Biochemist: A phenylalanine on the target, Peptidase M23 from Amycolatopsis, lies against two helices of this 94-residue minibinder.

The target is: MSAHFLRKTVAAGAALAAVATGLVATAGTAGATETIDNTCPRLYFCLYYNSNRAGAIATFFNRDANFADDYFAGSGAGRGQVVKNNAASAQNNQTGLEAWVWFNSNFGGAHDVVLRSNWRNLTATYNENASFDWHS

The starting binder is: SLEEEERLLDELREMEGRSFEDMREYFSENYDELMEYFEDILRQIYEVFKQMYDLDMDFYEFLESIMEDERMFRVFFEYLVARAEYELRRRRNQ

Computed backbone of the complex, before any changes:
Amino acid sequence: MSAHFLRKTVAAGAALAAVATGLVATAGTAGATETIDNTCPRLYFCLYYNSNRAGAIATFFNRDANFADDYFAGSGAGRGQVVKNNAASAQNNQTGLEAWVWFNSNFGGAHDVVLRSNWRNLTATYNENASFDWHS
Amino acid sequence: SLEEEERLLDELREMEGRSFEDMREYFSENYDELMEYFEDILRQIYEVFKQMYDLDMDFYEFLESIMEDERMFRVFFEYLVARAEYELRRRRNQ
């Protein structure tokens, strides 16, 4: 078995060389400061201002080492407030990874585990949350 | 431009759910445009896949390898559509 790239399922592909043909400078907002509504997008991790997925939302596709520059968006209670130390519940729409919400920045301290395709109220990190990362 | 990116997203949506061979051919034929407009998105998906599947390859090797595994490619394509949909929606509201 030569599928070293994806353990047993990867073979040499017909992929193109990684020649960047142009620079795309996206002026995107890092982190989870903007959303259209309070729906957690598919395959994203989301934090909510209030328990039971109530209040304003913050959305994340990849880990975030410090919520201090992230702001709740959408509608409802908490909109415009900083996410750091201010989230009460979470929705994990990722199907392949758990989300761990941490008490301290840089993935430190106590944590809550938000299982794949599931939601929960935060307990160990209730309104004391500073970072999140993905875990298998 | 945003208009060009939105047309590319529409094409991705049309391809989602088609045969593996059609989707793979689309990705290969449009690789330069996808890299031009969605490289950051593709790299973010790579980082998720690296953790999810414990990959031991770089980004370019990843793009080559996923095109040979129908299950992995369909998951990858779903991530691409989902991430692009949300990102463009966000940018339209800026």

How do they fit together?

Structural biologist: Every structure and outcome here comes from computation, with no measurement behind it. That residue is target Phe61, met by binder Gln44, Ile45 and Val48 from helix 2, and Tyr79 and Arg83 from helix 4. Helix 2 also reaches target Leu97 and Trp134, while helix 4 covers the target loop from Pro41 to Tyr44.

Biochemist: Take Y31F+I45W, in helix 2, where Tyr31 touches target Leu16 and Ile45 touches target Phe61. Is it predicted to bind better or worse than the start?

Structural biologist: Far worse. The candidate can't be placed reliably on the target. Tryptophan may be too bulky beside Phe61, but either swap could be responsible.

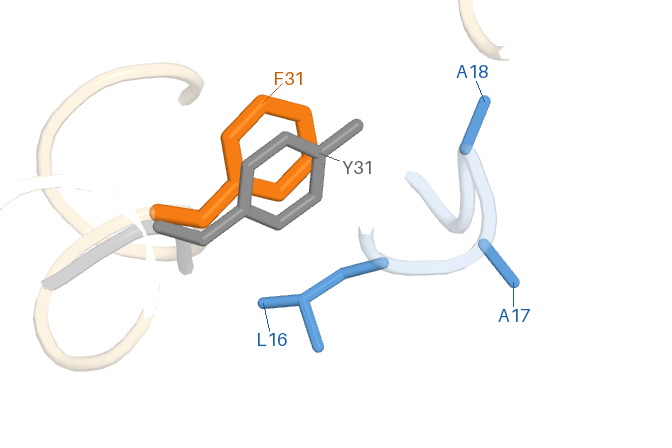
Y31F on the earlier pose, with the old side chain gray, the new one orange, and target Leu16, Ala17 and Ala18 blue. Here and below, any dashes link polar atoms that lie close in one sampled model; the discussion ignores those that don't recur across predictions.

Biochemist: E39K reverses a helix 2 charge that has no stable target partner. Weaker or stronger in the model?

Structural biologist: Neither. The pose shifts, but lysine finds no partner either, which probably explains it. We stay with the starting design.

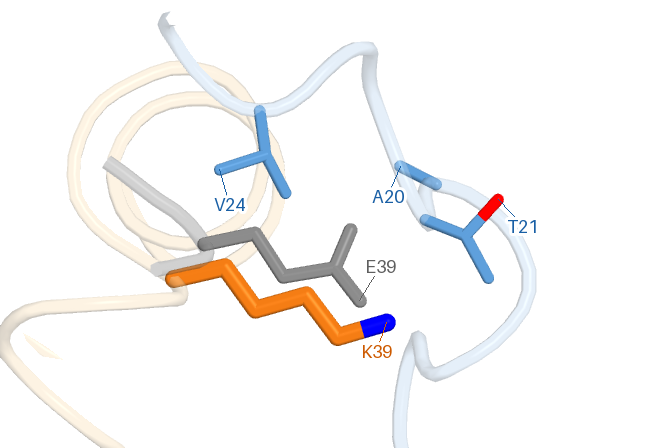
E39K, with target Ala20, Thr21 and Val24.

Biochemist: Now Y86H+R89K, in helix 4. Tyr86 rests on target Pro41, Tyr44 and Thr59, hydrogen bonding to the threonine, and Arg89 grazes target Ile36. Is predicted binding preserved?

Structural biologist: Preserved and improved, making this the best design so far. His86 keeps those contacts, Lys89 grazes target Asp37, and binder Gln44 gains contact with target Asn62. The smaller ring may seat more easily, though neither swap is isolated.

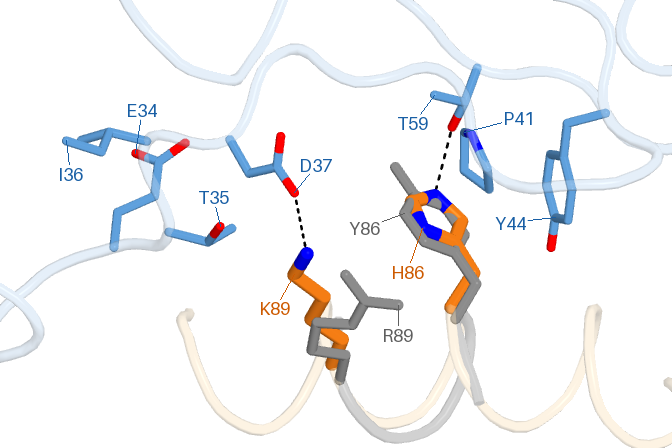
Y86H+R89K, with target Ile36, Asp37, Pro41, Tyr44 and Thr59.

Biochemist: Binder Glu16, in a loop, forms a salt bridge with target Arg42, which Ala82 in helix 4 also touches. Does E16V+A82G undermine the modelled binding?

Structural biologist: Yes, severely, and no dependable pose emerges. Removing both a countercharge and a packing surface plausibly leaves Arg42 poorly held.

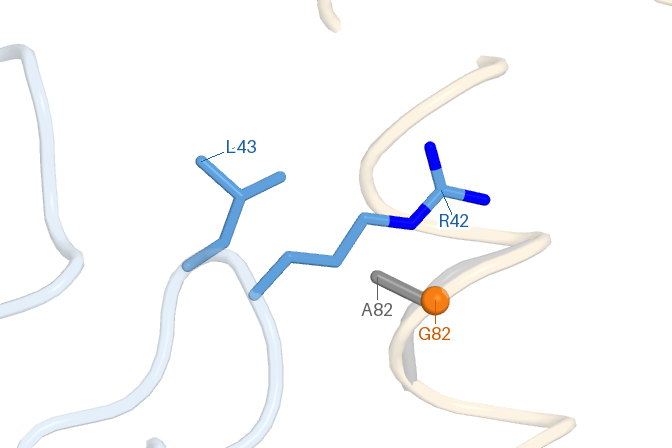
A82G on the earlier pose, with target Arg42 and Leu43.

Biochemist: In helix 4, Arg83 hydrogen bonds to target Tyr44 and lies against it and Phe61, while Glu85 pairs with target Arg42. R83A+E85M: keep, cut or indifferent?

Structural biologist: Cut; predicted binding worsens. Ala83 retains only Phe61, and Met85 has no lasting contact. Binder Gln44 gains a hydrogen bond to target Asn62, apparently too little to replace the lost polar interactions.

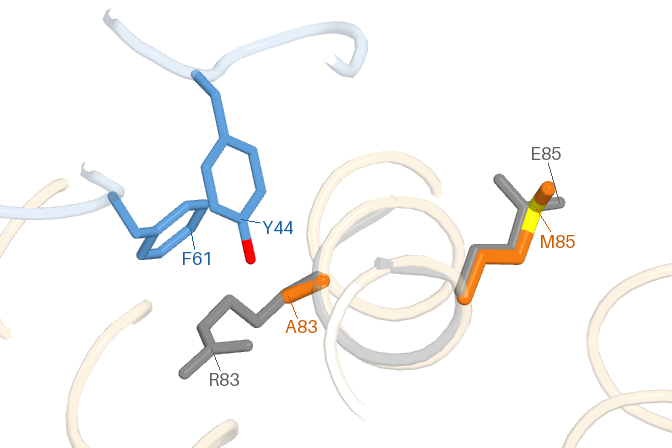
R83A+E85M, with target Tyr44 and Phe61.

Biochemist: Glu78, in helix 4, pairs with target Arg42 and touches Leu43. What does E78D do to predicted affinity?

Structural biologist: Lowers it. Asp78 keeps its salt bridge but misses Leu43, and binder Glu16 and Glu85 both lose their bridges to Arg42. The shorter acid may favor a pose that disrupts those pairings.

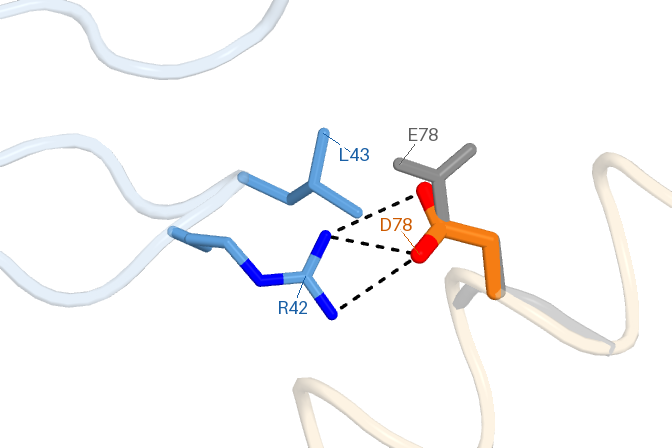
E78D, with target Arg42 and Leu43.

Biochemist: Gln51, in helix 2, lies against target Trp134 and hydrogen bonds to its backbone. Asn93, in helix 4, touches target Glu34. If I order Q51E+N93K, should I expect better or worse binding?

Structural biologist: Neither, it's predicted to be about the same, so we don't adopt it. Glu51 touches target Leu97 and Trp134, with a backbone hydrogen bond to Ser136. Lys93 meets target Thr33, and binder Met52 loses target Gly96. Gains and losses may cancel.

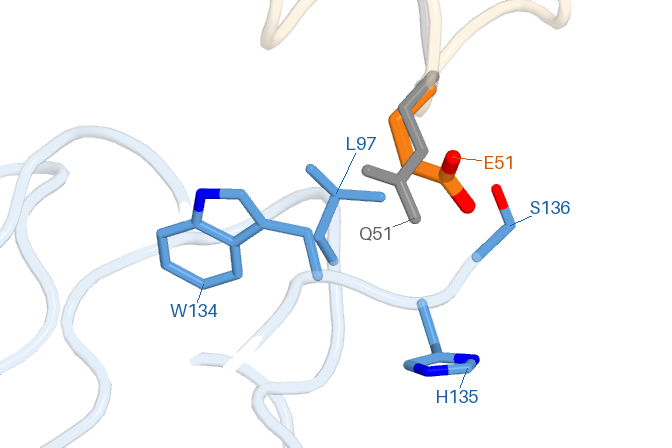
Q51E, with target Leu97, Trp134, His135 and Ser136.

Biochemist: A82G alone removes the methyl group resting on target Arg42. Weaker or stronger?

Structural biologist: Much weaker, by prediction. Gly82 makes no stable contact, and binder Glu85 loses its bridge to Arg42, although Glu78 now leans on that arginine. This swap is damaging even without E16V, probably because glycine leaves a gap and loosens the helix.

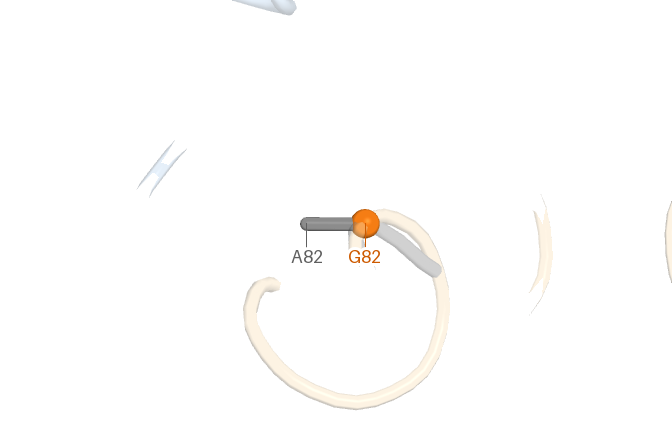
A82G, with no target residue near enough to draw.

Biochemist: Binder Gln44 and Ile45 both touch target Phe61, and Gln44 also meets target Asn62, with a backbone hydrogen bond. Is binding preserved in Q44N+I45L?

Structural biologist: No, predicted binding is greatly reduced, with no trustworthy pose to inspect. Both swaps are chemically conservative, which suggests that side-chain length or branching matters around Phe61.

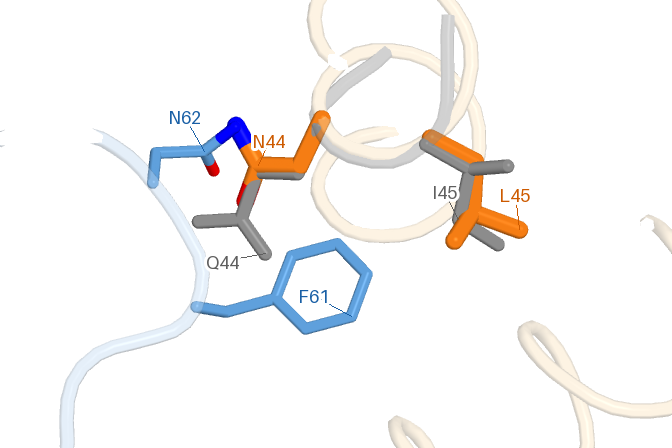
Q44N+I45L on the earlier pose, with target Phe61 and Asn62.

Biochemist: Met15, in helix 1, has no regular target contact, and Gln51 has that bond to target Trp134. Does M15K+Q51V undermine what we have?

Structural biologist: No, it builds on it, improving predicted binding to become the best design so far. Lys15 stays unengaged, while Val51 sits against target Leu97 and Trp134. Binder Ala82 gains target Leu43, Gln44 loses its packing against Asn62, and Glu78 loses its bridge to Arg42. Valine plausibly suits that hydrophobic patch, but the credit belongs to the pair.

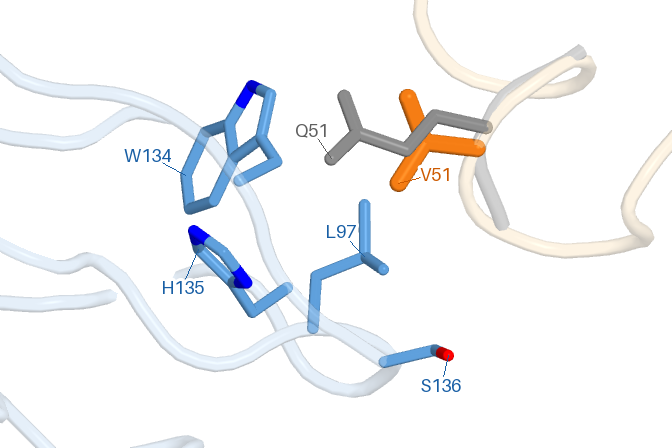
Q51V, with target Leu97, Trp134, His135 and Ser136.

Biochemist: Binder Phe59, in helix 3, has no settled contact, and Glu78 now just rests on target Leu43. Your call on F59Y+E78F: keep, cut or indifferent?

Structural biologist: Cut; computed binding worsens. Tyr59 remains unengaged, and Phe78 covers target Arg42 and Leu43, but binder Glu16 loses its salt bridge. The ring may disturb the charge pairing around Arg42.

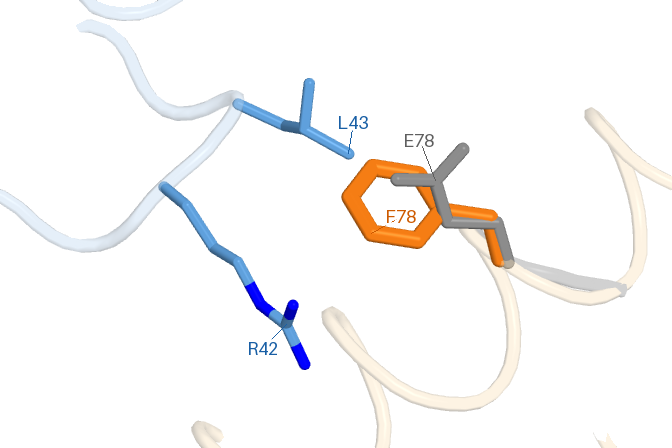
E78F, with target Arg42 and Leu43.

Biochemist: In helix 2, Gln44 still touches target Phe61 and has its backbone bond with Asn62, which Glu47 brushes. What does Q44I+E47F do to affinity?

Structural biologist: Lowers it sharply in the prediction. Ile44 touches both target residues, Phe47 only brushes Asn62, and binder Val48 gains contact with Asn62. The backbone bond disappears, but the contacts don't readily explain so large a drop.

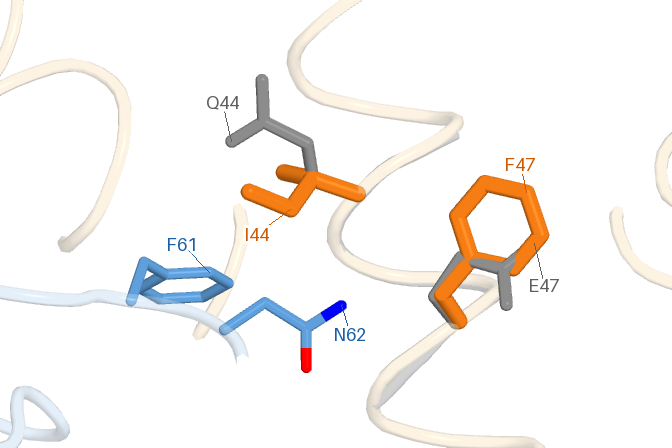
Q44I+E47F, with target Phe61 and Asn62.

Biochemist: V51H replaces the valine lying against target Leu97 and Trp134. Better or worse than the best design so far?

Structural biologist: Far worse; predicted binding drops. His51 touches both and restores the hydrogen bond to Trp134's backbone, while binder Ala82 loses target Leu43. I infer that the bond can't compensate for a bulky, polar ring here.

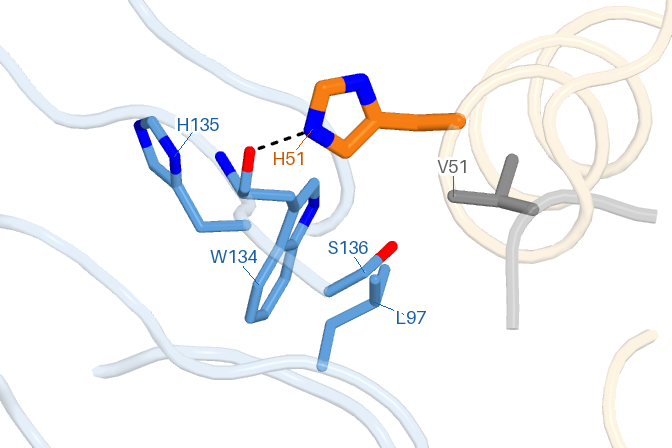
V51H, with target Leu97, Trp134, His135 and Ser136.

Biochemist: E64D shortens a helix 3 acid with no consistent target contact. Weaker or stronger?

Structural biologist: Neither, as modelled, and it isn't retained. Binder Gln44 regains packing against target Asn62, but Asp64 still has no partner, probably why little changes.

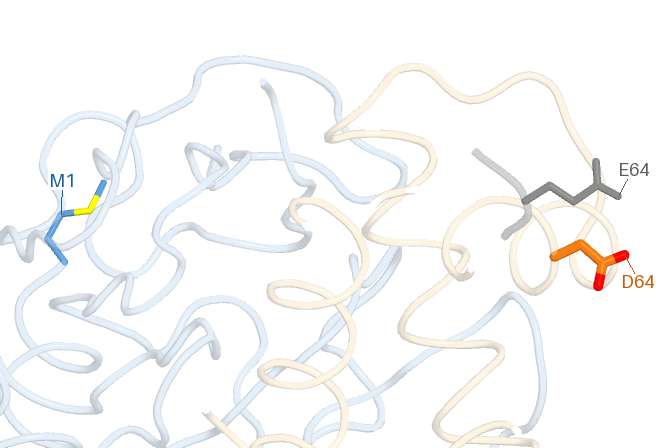
E64D, with target Met1.

Biochemist: Tyr79, in helix 4, touches target Leu43, Phe61 and Gln94, hydrogen bonding to the glutamine. Is binding preserved with Y79H?

Structural biologist: Preserved and improved in the prediction, so this becomes the best design so far. His79 keeps Leu43, Phe61 and the hydrogen bond without pressing against Gln94, and binder Val51 gains target His135. The smaller ring may allow a closer fit.

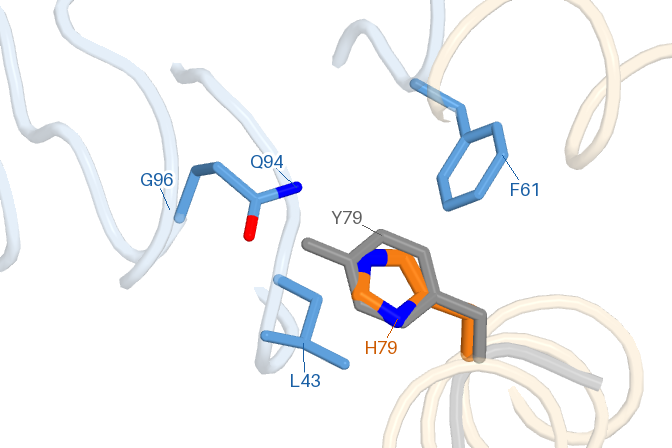
Y79H, with target Leu43, Phe61, Gln94 and Gly96.

Biochemist: Binder Glu78 rests on target Leu43, and Asn93 now skims target Glu34 and Ile36. Does E78P+N93D undermine predicted binding?

Structural biologist: No, it keeps pace, though it isn't carried forward. Pro78 skims target Arg42 and Leu43, Asp93 has no stable contact, and binder Ala82 loses Leu43. Proline often strains a helix, and the contacts don't explain this tolerance.

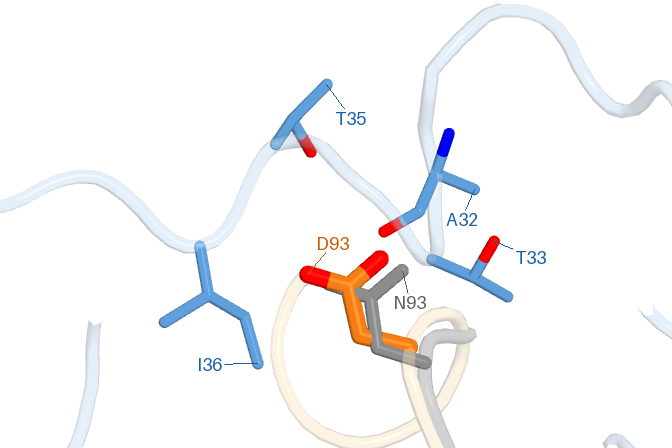
N93D, with target Ala32, Thr33, Thr35 and Ile36.

Biochemist: Val81, in helix 4, only just reaches target Arg42. V81A: keep, cut or indifferent?

Structural biologist: Indifferent; predicted binding is flat, so valine stays. Ala81 is similarly marginal, suggesting that this position contributes little. Binder Asn93 settles against target Ile36, while His86 loses its hydrogen bond to target Thr59.

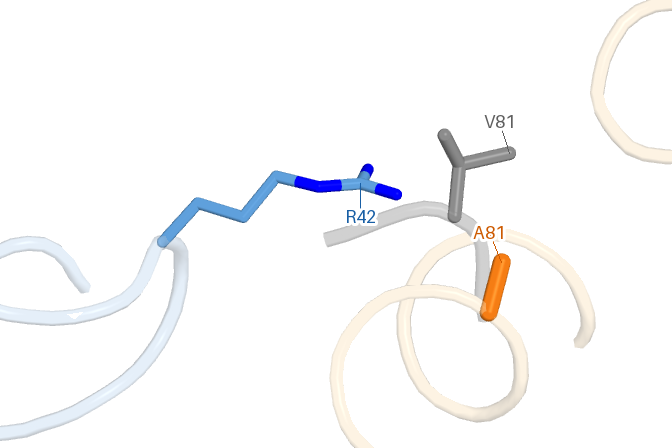
V81A, with target Arg42.

Biochemist: Val51 touches target Leu97, Trp134 and His135, and the binder's own terminal Gln94 grazes target Val24. What does V51L+Q94L do to predicted affinity?

Structural biologist: Leaves it essentially unchanged, and we don't adopt it. Leu51 keeps Leu97 and Trp134 but not His135, and Leu94 finds no lasting partner. Either aliphatic side chain seems acceptable at 51.

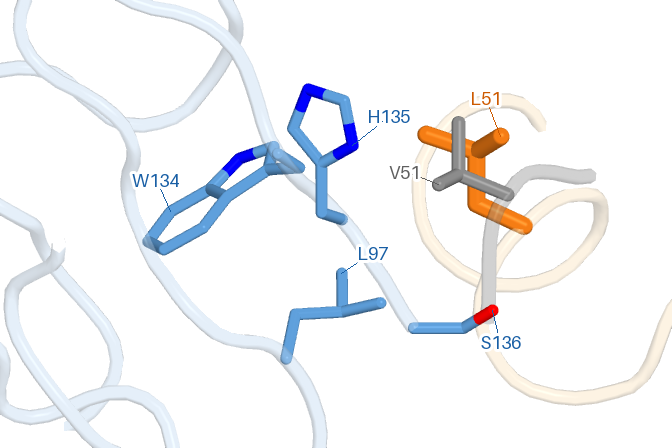
V51L, with target Leu97, Trp134, His135 and Ser136.

Biochemist: Q44F+E78Y replaces the glutamine against target Phe61 and the glutamate against target Leu43. Does this candidate bind better or worse?

Structural biologist: Far worse by prediction, with no convincing placement on the target. One or both rings may crowd the interface.

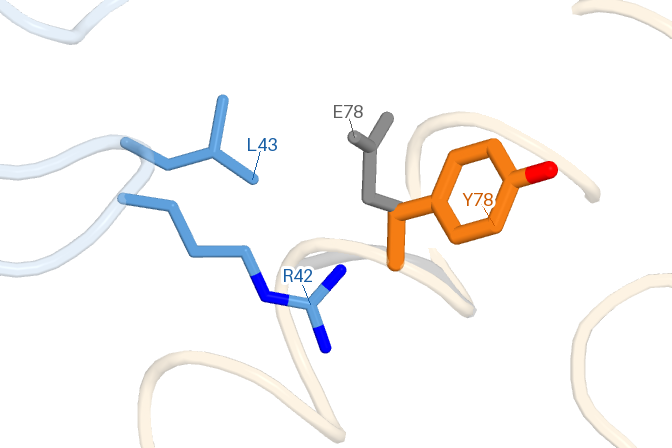
E78Y on the earlier pose, with target Arg42 and Leu43.

Biochemist: Which design comes out best overall?

Structural biologist: The one carrying M15K+Q51V+Y79H+Y86H+R89K. It is predicted to bind far better than the start, with a confidently modelled interface.

Its sequence is: SLEEEERLLDELREKEGRSFEDMREYFSENYDELMEYFEDILRQIYEVFKVMYDLDMDFYEFLESIMEDERMFRVFFEHLVARAEHELKRRRNQ

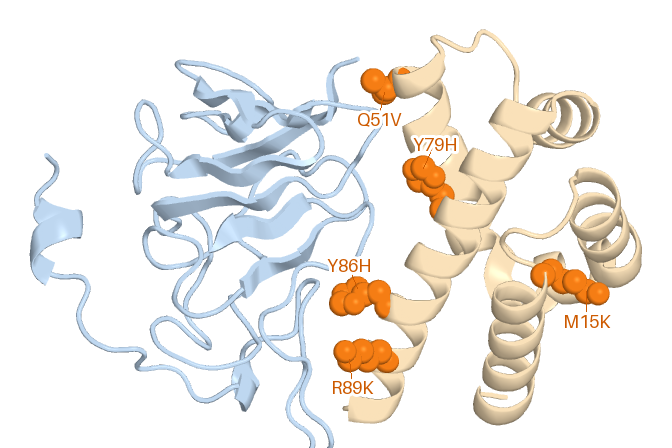
The final complex, with the target pale blue, the binder pale orange, and side chains that differ from the start as orange spheres.

Biochemist: So what does this target want from a binder?

Structural biologist: The predictions favor two closely fitted helices. On helix 2, that means Gln44, Ile45 and Val48 against target Phe61, an aliphatic residue such as valine or leucine at 51 against target Leu97 and Trp134, and Met52 against target Gly96 and Leu97.

On helix 4, they favor compact rings that can hydrogen bond: His79 to target Gln94, and His86 to target Thr59, though only His79's benefit is isolated. Arg83 supplies a long side chain that bonds to target Tyr44, and Ala82 a methyl against target Arg42 and Leu43. The binder's acidic Glu16 and Glu85 pair with that arginine.

They disfavor glycine at 82, histidine at 51 and aspartate at 78. Every candidate that alters 44 or 45, puts an aromatic ring at 78, or removes Arg83 and Glu85 also loses ground, although those warnings all rest on paired swaps.